Recognition of a Bacteroides DUF1871 protein by an antibody Fv

A lysine projected from one helix of the target, a DUF1871 domain-containing protein from Bacteroides, and met a cluster of aspartates on the antibody's heavy chain. Around it lay other basic side chains and, further along the surface, a patch of tyrosines and aliphatic residues. All structures and binding effects described here were computed, and none was measured.

Target sequence, possibly one domain of the protein: MKTKIEMINQILVEWDPIGVGPELAIDEYQGYIPTILQFCYDKKKLMACLRNIAINEMGLECDLNNKKYNSDIQLICDRIIQTYNIYL

Starting Fv: VH: QVQLVQSGAEVKKPGASVKVSCKASGYTFTVFFIGWFRQAPGQGLEWIGDIDPYDGEANYNEIFKGKATMTADTSTNTAYMELSSLRSEDTAVYYCSRPNTNGPLAYWGQGTLVTVSS VL: DIQMTQRPDSLSASVGDRVTMSCKSSQSIYDSFLGKNLLTWYQQKPGQPPKLLIYWASFRASGVPDRFSGSGSGTDFTFTISSLQPEDIATYYCQNNLKGLVTFGQGTKVEIK

In silico complex, binder last:
């Protein structure tokens, strides 16, 4: 009986790109969910959305060519899209 | 401070090609798709396609497949749209555009007039 | 593809008048996952690119005067200028962006009497 918002928040908590830890992460990423929801229809658009959030909203200075960083974004996108498909 | 600055007006003969540039500044070029549109004189806006500058992959409106080619150069933060086999019907103002975070097209280039005449 | 039809094609009104125009989509542009209608309104003046006014059918973009508003849902949308000003002479376009499919209406041209 989890809402789509709660399911997506759990994915962001597990990702925790700032590294605030599981207890603080529950509240840290909720503000990005409305933006994320509008791109769930297209993986590439969602990946662009998450890169923008990480760099410009979270202030992370990640190299966009970093293989681990891109691997993490891709995995998170796949999980969010799976949630989207469950609730269609 | 987001800016999209397009190349200047072009006059072409039928059968030629044209390549319009769109130089982006004031943001991280690779994290937003760039859309391309045209507007014939006295008419509405027509979507040509969009491109992901991160990897250079493009989506085209079906009617422009084989006609338009979009590319992006991350070393110069510049997107390009090329039209081939120009005809008089291709006379239009061509725009590049970038969405804001919420999806609407908040940022537009100034437009590039392409005139195709014999 | 989703077609966007605007009515009227043009209108003429006096300064201070309430101006209303419609946009109809050929199918619903409500995104149930987002909970929003993916309809956008733009203003375009001659020789200029479009300017974003309204997104998600009813949300004003930053810096847009309060006299501009949007309403509607599903397939039927309305754009309103509550008190027409001389600087509002322009063509107004609606745009669908449901699932990344970008289509524009043909426009409604607004003139001052």
């Amino acid at each position: 009986m989890k809402t789509k918002i709660e399911m997506i928040n759990q994915i962001l908590v597990e990702w925790d790109p700032i590294g605030v830890g599981p207890e603080l992460a529950i509240d840290e990423y909720q503000g990005y969910i409305p933006t994320i929801l509008q791109f769930c229809y297209d993986k590439k658009k969602l990946m662009a959305c998450l890169r923008n959030i990480a760099i410009n909203e979270m202030g992370l200075e990640c190299d966009l060519n970093n293989k681990k960083y891109n691997s993490d974004i891709q995995l998170i996108c796949d999980r969010i899209i799976q949630t989207y498909n469950i609730y269609l | 401070q987001v800016q999209l600055v397009q190349s200047g007006a072009e006059v072409k003969k039928p059968g030629a090609s044209v390549k319009v540039s769109c130089k982006a500044s004031g943001y991280t070029f690779t994290v937003f798709f760039i859309g391309w549109f045209r507007q014939a004189p006295g008419q509405g806006l027509e979507w040509i396609g969009d491109i992901d500058p991160y990897d250079g992959e493009a989506n085209y409106n079906e009617i422009f497949k084989g006609k338009a080619t979009m590319t992006a150069d991350t070393s110069t933060n510049t997107a390009y749209m090329e039209l081939s086999s120009l005809r008089s019907e291709d006379t239009a103002v061509y725009y590049c555009s970038r969405p804001n975070t919420n999806g609407p097209l908040a940022y537009w280039g100034q437009g590039t007039l392409v005139t195709v005449s014999s | 593809d989703i077609q966007m039809t605007q009515r009227p094609d043009s209108l003429s009104a006096s300064v201070g008048d309430r101006v209303t125009m419609s946009c109809k989509s050929s199918q619903s542009i409500y995104d149930s996952f987002l909970g929003k209608n993916l309809l956008t309104w733009y203003q375009q003046k001659p020789g200029q690119p479009p300017k974003l006014l309204i997104y998600w059918a009813s949300f004003r973009a930053s810096g847009v005067p309060d006299r501009f508003s949007g309403s509607g849902s599903g397939t039927d949308f309305t754009f309103t200028i509550s008190s027409l000003q001389p600087e509002d002479i322009a063509t107004y376009y609606c745009q669908n962006n449901l699932k990344g499919l970008v289509t524009f209406g043909q426009g409604t041209k607004v003139e001052i009497k």

The prefixes H: and L: mark the binder's heavy and light chains, and residues without a prefix belong to the target. Numbering is sequential along each chain and follows no antibody scheme.

In the starting model, that lysine, K44, formed salt bridges with H:D52 and H:D55, while K45 paired with H:D50. H:F33 lay against both lysines and A48, and H:V31, H:F32 and H:Y54 covered R51 and N52. From the light chain, L:F33 reached the tyrosine-bearing patch and L:L34 rested on L37 and Q38. Each design was compared with the parent sequence, meaning the best one found up to that point.

When L:F33Y was applied to the binder, predicted binding went up. The phenylalanine in CDR-L1 had packed against K4, I8, L37, C40 and Y84, with its backbone hydrogen-bonded to K4. Tyrosine kept this arrangement except that it exchanged I8 for Y87, and it added a hydrogen bond to T83. A hydroxyl can serve a polar partner while the ring stays on nonpolar surface, which may explain the gain, although salt bridges also appeared from H:D52 to R51 and from H:E57 to K44. This design became the parent sequence.

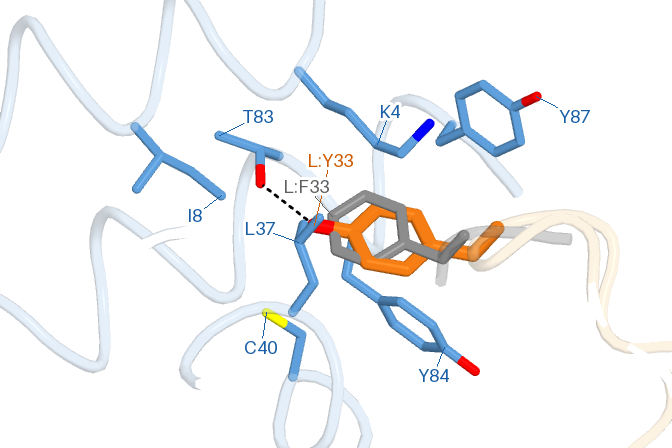
L:F33Y among K4, L37, T83, Y84 and Y87, with the old side chain gray, the new one orange and target residues blue. These views use one predicted model apiece and draw its polar contacts as dashes; only those that persist from model to model count as bonds in the text.

With H:T30I/H:V31I/L:Y33R/L:L34D, the complex was predicted to be far less stable, and no reliable binding arrangement emerged. In the parent sequence, H:T30 had touched L64 and H:V31 had lain against R51 and N52. The light-chain mutations put charges where a ring and a leucine had covered L37 and its neighbors. That was a plausible cost, but it could not be separated from the heavy-chain changes.

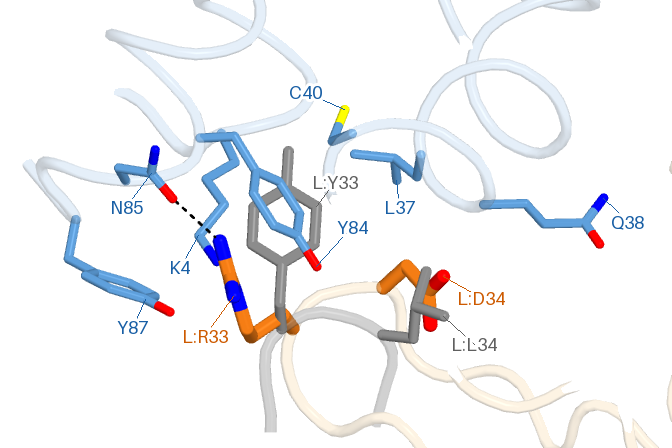
L:Y33R and L:L34D with K4, L37, Q38 and Y84.

For L:L38Q, the predicted outcome was a gain of affinity. The leucine, in CDR-L1, had made no consistent contact with the target, whereas glutamine hydrogen-bonded to the target's Q38. An amide can both donate and accept hydrogen bonds, so it is a natural partner for another amide. The salt bridge between H:D52 and R51 disappeared, but the mutation was carried forward.

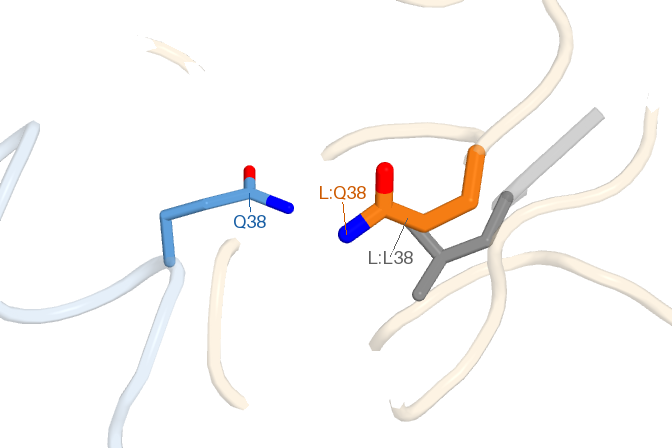
L:L38Q beside the target's Q38.

Introducing H:E57K decreased the predicted affinity. The glutamate in CDR-H2 had packed against K44 and formed a salt bridge with it, while the lysine only grazed that residue. Reversing the charge removed an attraction and probably added repulsion.

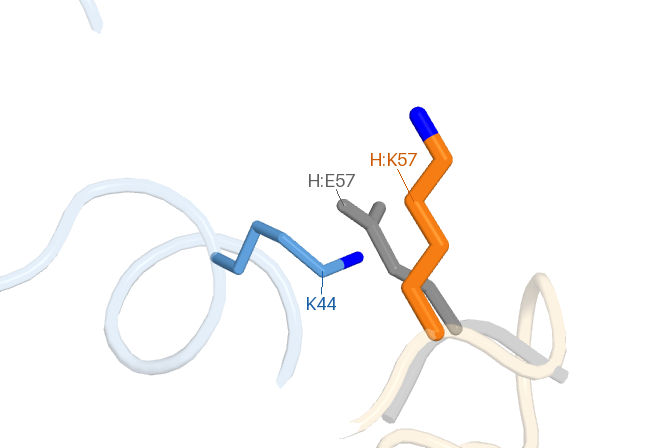
H:E57K beside K44.

When H:D52E was applied, predicted binding fell sharply. The aspartate in CDR-H2 had formed a salt bridge with K44. Glutamate, longer by a methylene, lay against K44 and K45 without forming one. H:D55 drew against K44, but H:F33 lost its packing on K44 and A48, and H:T28 lost a hydrogen bond to N56. In these surroundings, the same charge at a greater reach apparently disturbed the fit.

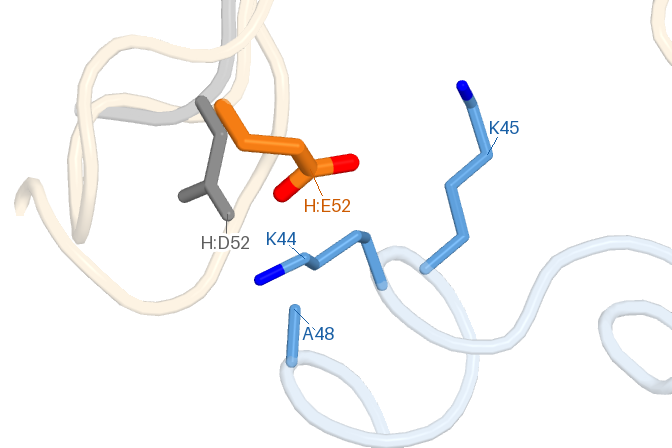
H:D52E with K44, K45 and A48.

With L:S32M, the complex was predicted to be about as stable as before. The serine in CDR-L1 had made a backbone hydrogen bond to Y87. Methionine lost it and merely brushed K4, while the adjacent L:Y33 gained packing on T83. The exchange seemed to matter little, and the serine stayed.

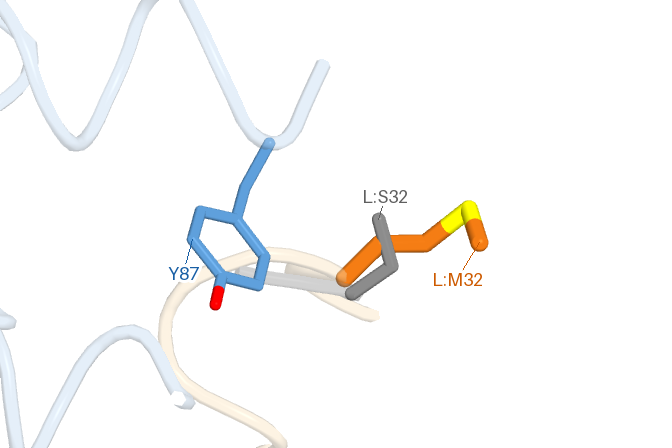
L:S32M near Y87.

For H:F32H/H:D50E/H:Y54I/L:Y33N, the prediction was a loss of affinity. Histidine scarcely reached N52, on which H:F32 had packed, while glutamate preserved the salt bridge to K45. Isoleucine still lay against R51 and L64 but could not reproduce the hydrogen bonds of H:Y54 to N70 and the L64 backbone. Asparagine held on to K4 and Y84 and let go of L37, C40, T83 and Y87. The loss of large aromatic side chains was a likely cause, though no single mutation could be blamed.

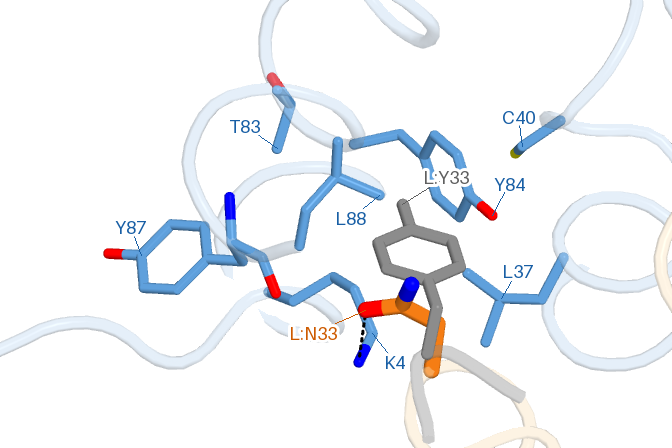
L:Y33N with K4, L37, C40, T83, Y84 and Y87.

Introducing H:Y54W/H:T101Y/L:Y33Q/L:L34F greatly decreased the predicted affinity and left the placement of the antibody uncertain. Larger rings replaced H:Y54, the lightly engaged H:T101 in CDR-H3, and L:L34, while glutamine removed the ring facing Y84 and Y87. Crowding and lost packing were both possible, but there were no dependable contacts to distinguish them.

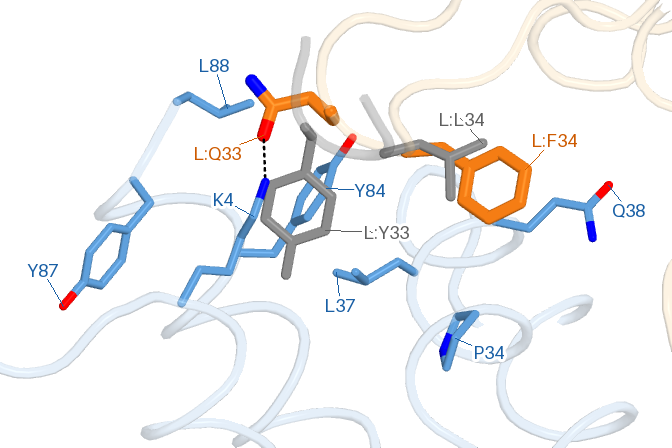
L:Y33Q and L:L34F with K4, P34, L37, Q38, Y84 and Y87.

When H:N102L was applied, predicted binding stayed roughly level. The asparagine in CDR-H3 had only skimmed T35 and Q38, and leucine did the same while also brushing F39. The backbone of L:G100 gained a hydrogen bond to Y41, whereas those from L:Y33 to T83 and from L:Q38 to Q38 were lost. Leucine apparently buried too little surface to help, and it was not kept.

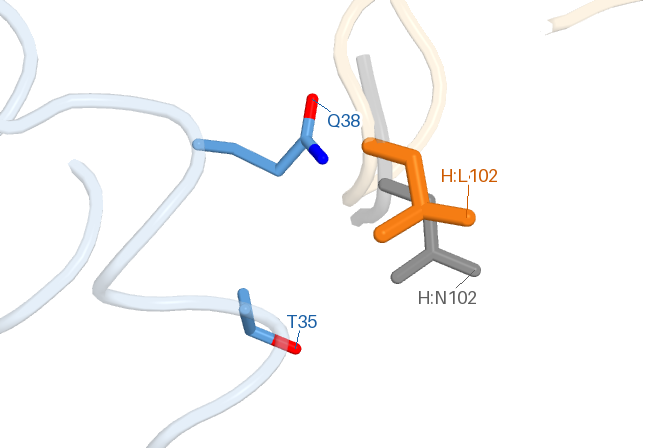
H:N102L near T35 and Q38.

With H:F32S/H:Y54T/H:D55L/L:Y33L, the predicted complex was much less stable and had no well-defined geometry. These mutations removed the rings that had covered N52, R51 and the Y84 patch, along with the H:D55 carboxylate that had paired with K44. Both chains lost contact-making groups at once, so the individual costs remained unknown.

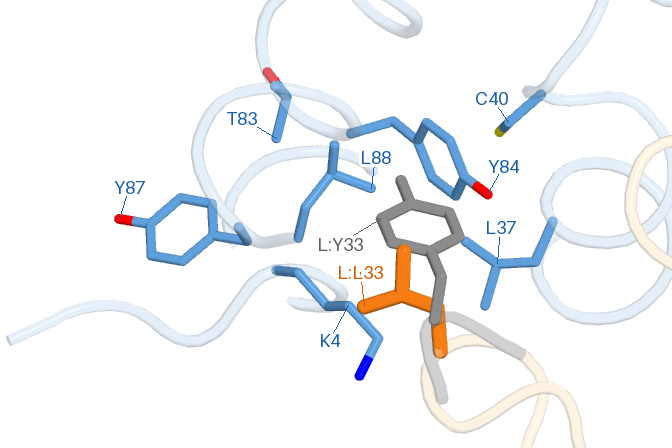
L:Y33L with K4, L37, C40, Y84 and Y87.

For H:Y54D, the predicted outcome was a loss of affinity. Aspartate stayed against R51 and formed a salt bridge with it, but gave up the tyrosine's packing on L64 and its hydrogen bonds to N70 and the L64 backbone. The new ion pair seemed a poor substitute for a ring that could lie along the arginine and carry a hydroxyl to partners beyond it.

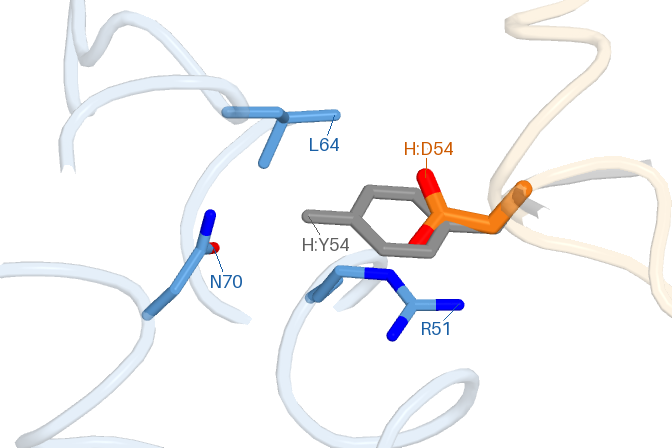
H:Y54D with R51, L64 and N70.

Introducing H:T30A left the predicted affinity essentially unchanged. Threonine and alanine alike made only glancing contact with L64, suggesting that this CDR-H1 side chain contributed little. The parent sequence was retained.

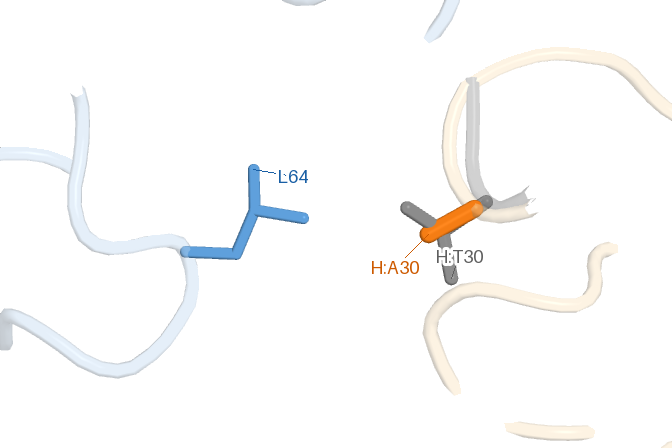
H:T30A near L64.

When H:D50E/H:D52E/H:N102H/L:Y33F was applied, predicted binding went up. H:E50 maintained the salt bridge to K45, and H:E52 now paired with both K44 and R51. H:H102 remained at the fringe of T35, Q38 and F39. The restored L:F33 gave up the hydrogen bond to T83 but kept the tyrosine's packing, and L:K99 gained a hydrogen bond to Y84. H:F33 lost its packing on A48, as did H:E57 on K44.

H:D52E had been strongly unfavorable alone, so its effect evidently depended on the accompanying mutations. Lengthening the two neighboring acids together may have let both reach their partners, although this design could not apportion the credit. All four mutations entered the parent sequence.

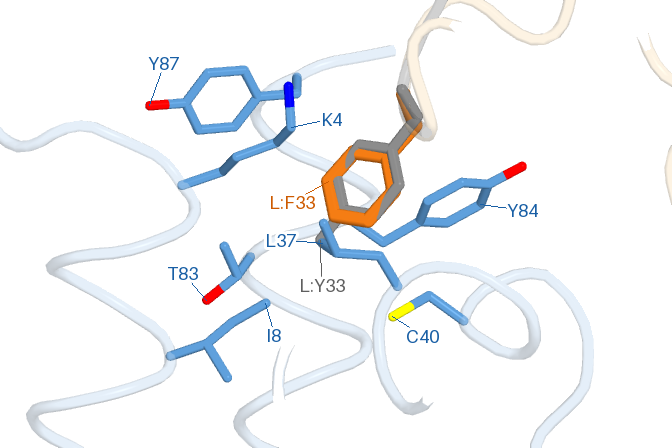
L:Y33F with K4, L37, C40, T83, Y84 and Y87.

With H:P99Q, the complex was predicted to be far less stable, and the antibody found no convincing position on the target. The proline had made no persistent contact, so lost interactions could not explain the result. Proline restricts the backbone, and this one may have held CDR-H3 in shape, or glutamine may have been too large for the space.

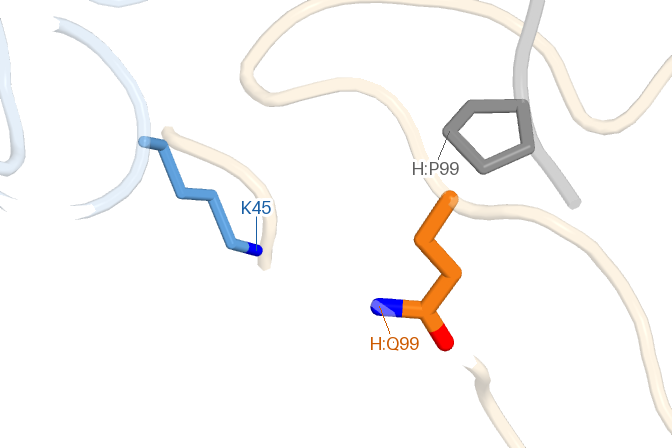
H:P99Q near K45, with the variant laid onto the pose of the parent sequence.

For H:H102Y, the prediction was little change in affinity. Tyrosine packed against P34 and T35, where histidine had made only marginal contacts with T35, Q38 and F39. The closer packing brought no clear benefit, again suggesting a tolerant position, and histidine was retained.

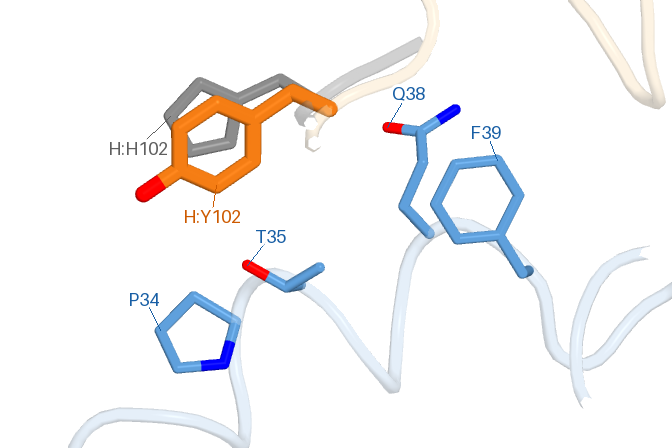
H:H102Y with P34, T35, Q38 and F39.

Introducing H:E50D greatly decreased the predicted affinity. The shorter CDR-H2 side chain still formed a salt bridge with K45, and the damage appeared next to it. H:E52 lost its salt bridges to K44 and R51 and came to lie against K45, while H:F33 lost its packing on K44. New contacts from H:E57 to K44 and from H:N59 to D42 did not compensate. This echoed the single H:D52E design, which also combined H:D50 with H:E52, and supported the inference that H:E52 needed a glutamate beside it.

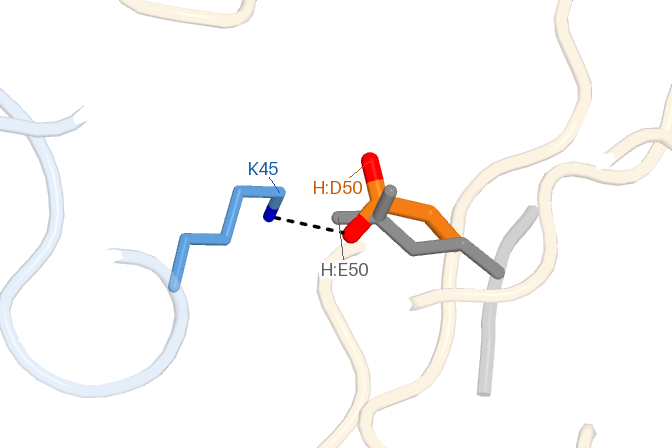
H:E50D beside K45.

When H:V31E was applied, predicted binding dropped steeply. Glutamate kept the CDR-H1 valine's packing on R51 and N52, reached I55 and formed a salt bridge with R51. Elsewhere, the hydrogen bonds from H:Y54 to N70 and from L:K99 to Y84 disappeared. The local contacts alone did not explain so large a loss. The cost of stripping water from a carboxylate, or a shift of the whole interface, may have outweighed the ion pair.

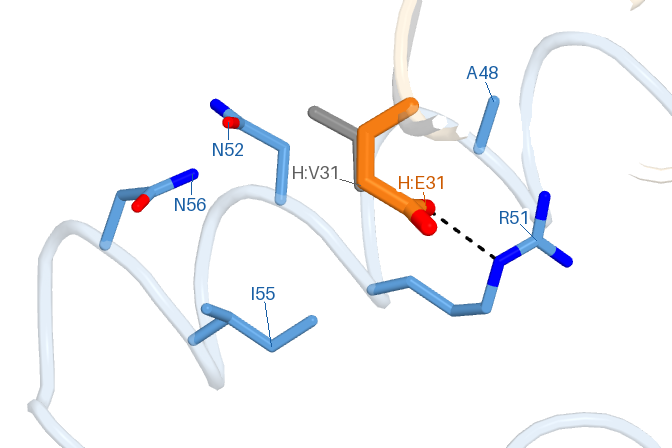
H:V31E with A48, R51, N52, I55 and N56.

With H:T101N, the predicted stability of the complex was about the same. Threonine had lightly touched T35, F39 and N52. Asparagine formed a hydrogen bond to N52, but the one between L:K99 and Y84 was lost. The gain and loss may have offset each other, and the mutation was not adopted.

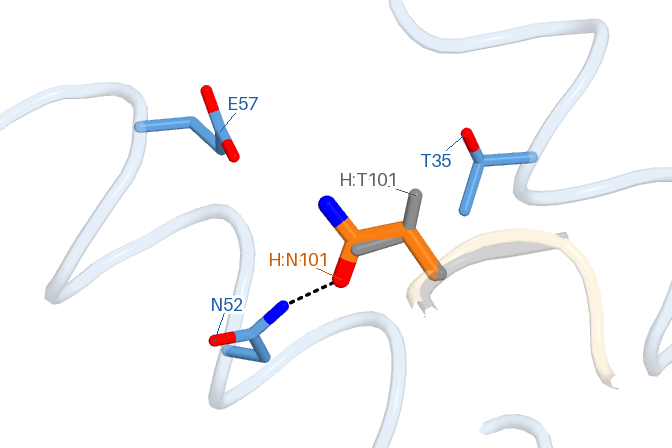
H:T101N with the target's T35, N52 and E57.

The best design overall was the one produced by H:D50E/H:D52E/H:N102H/L:Y33F. It differed from the starting Fv by H:D50E/H:D52E/H:N102H/L:L38Q, since the phenylalanine at L:33 had returned. It was predicted to bind far better than the start, with a confidently modelled interface.

Final Fv: VH: QVQLVQSGAEVKKPGASVKVSCKASGYTFTVFFIGWFRQAPGQGLEWIGEIEPYDGEANYNEIFKGKATMTADTSTNTAYMELSSLRSEDTAVYYCSRPNTHGPLAYWGQGTLVTVSS VL: DIQMTQRPDSLSASVGDRVTMSCKSSQSIYDSFLGKNQLTWYQQKPGQPPKLLIYWASFRASGVPDRFSGSGSGTDFTFTISSLQPEDIATYYCQNNLKGLVTFGQGTKVEIK

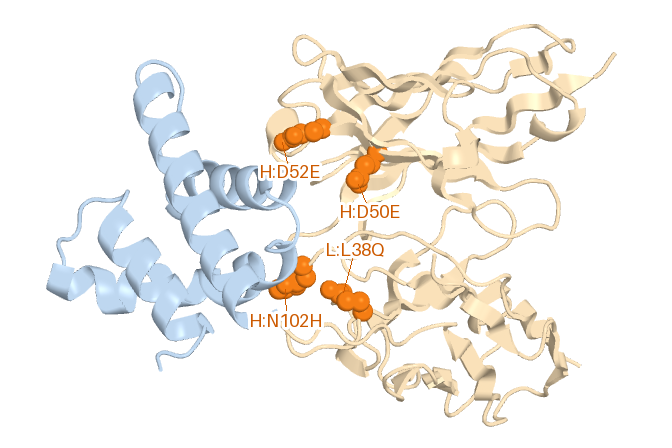
The final complex, with the target pale blue, the binder pale orange and the side chains that differ from the start shown as orange spheres.

The predictions favored an acidic CDR-H2 facing K44, K45 and R51, with close attention to side-chain length. H:E50 served K45, H:E52 spanned K44 and R51, and H:D55 and H:E57 also engaged K44, with H:F33 packed against the lysines. Around R51 and N52 the best design kept the small nonpolar H:V31, the ring of H:F32, and H:Y54 with its hydrogen bond to N70. On the light chain, the favored designs had phenylalanine or tyrosine at L:33 against K4, L37, C40, Y84 and Y87, with L:L34 alongside, although other residues at these positions were tried only in combinations. Glutamine was preferred to leucine at L:38, even though in the final model it was L:W56 that clearly hydrogen-bonded to Q38.

The predictions disfavored a positive charge at H:57, the pairing of H:D50 with H:E52, and glutamine in place of H:P99. They also disfavored acids at H:31 and H:54, although each formed a salt bridge with R51. H:30, H:101, H:102 and L:32 tolerated the single substitutions tried without clear benefit. The modelled target rewarded complementary charge where it fitted the existing network and left the surrounding packing and hydrogen bonds largely in place.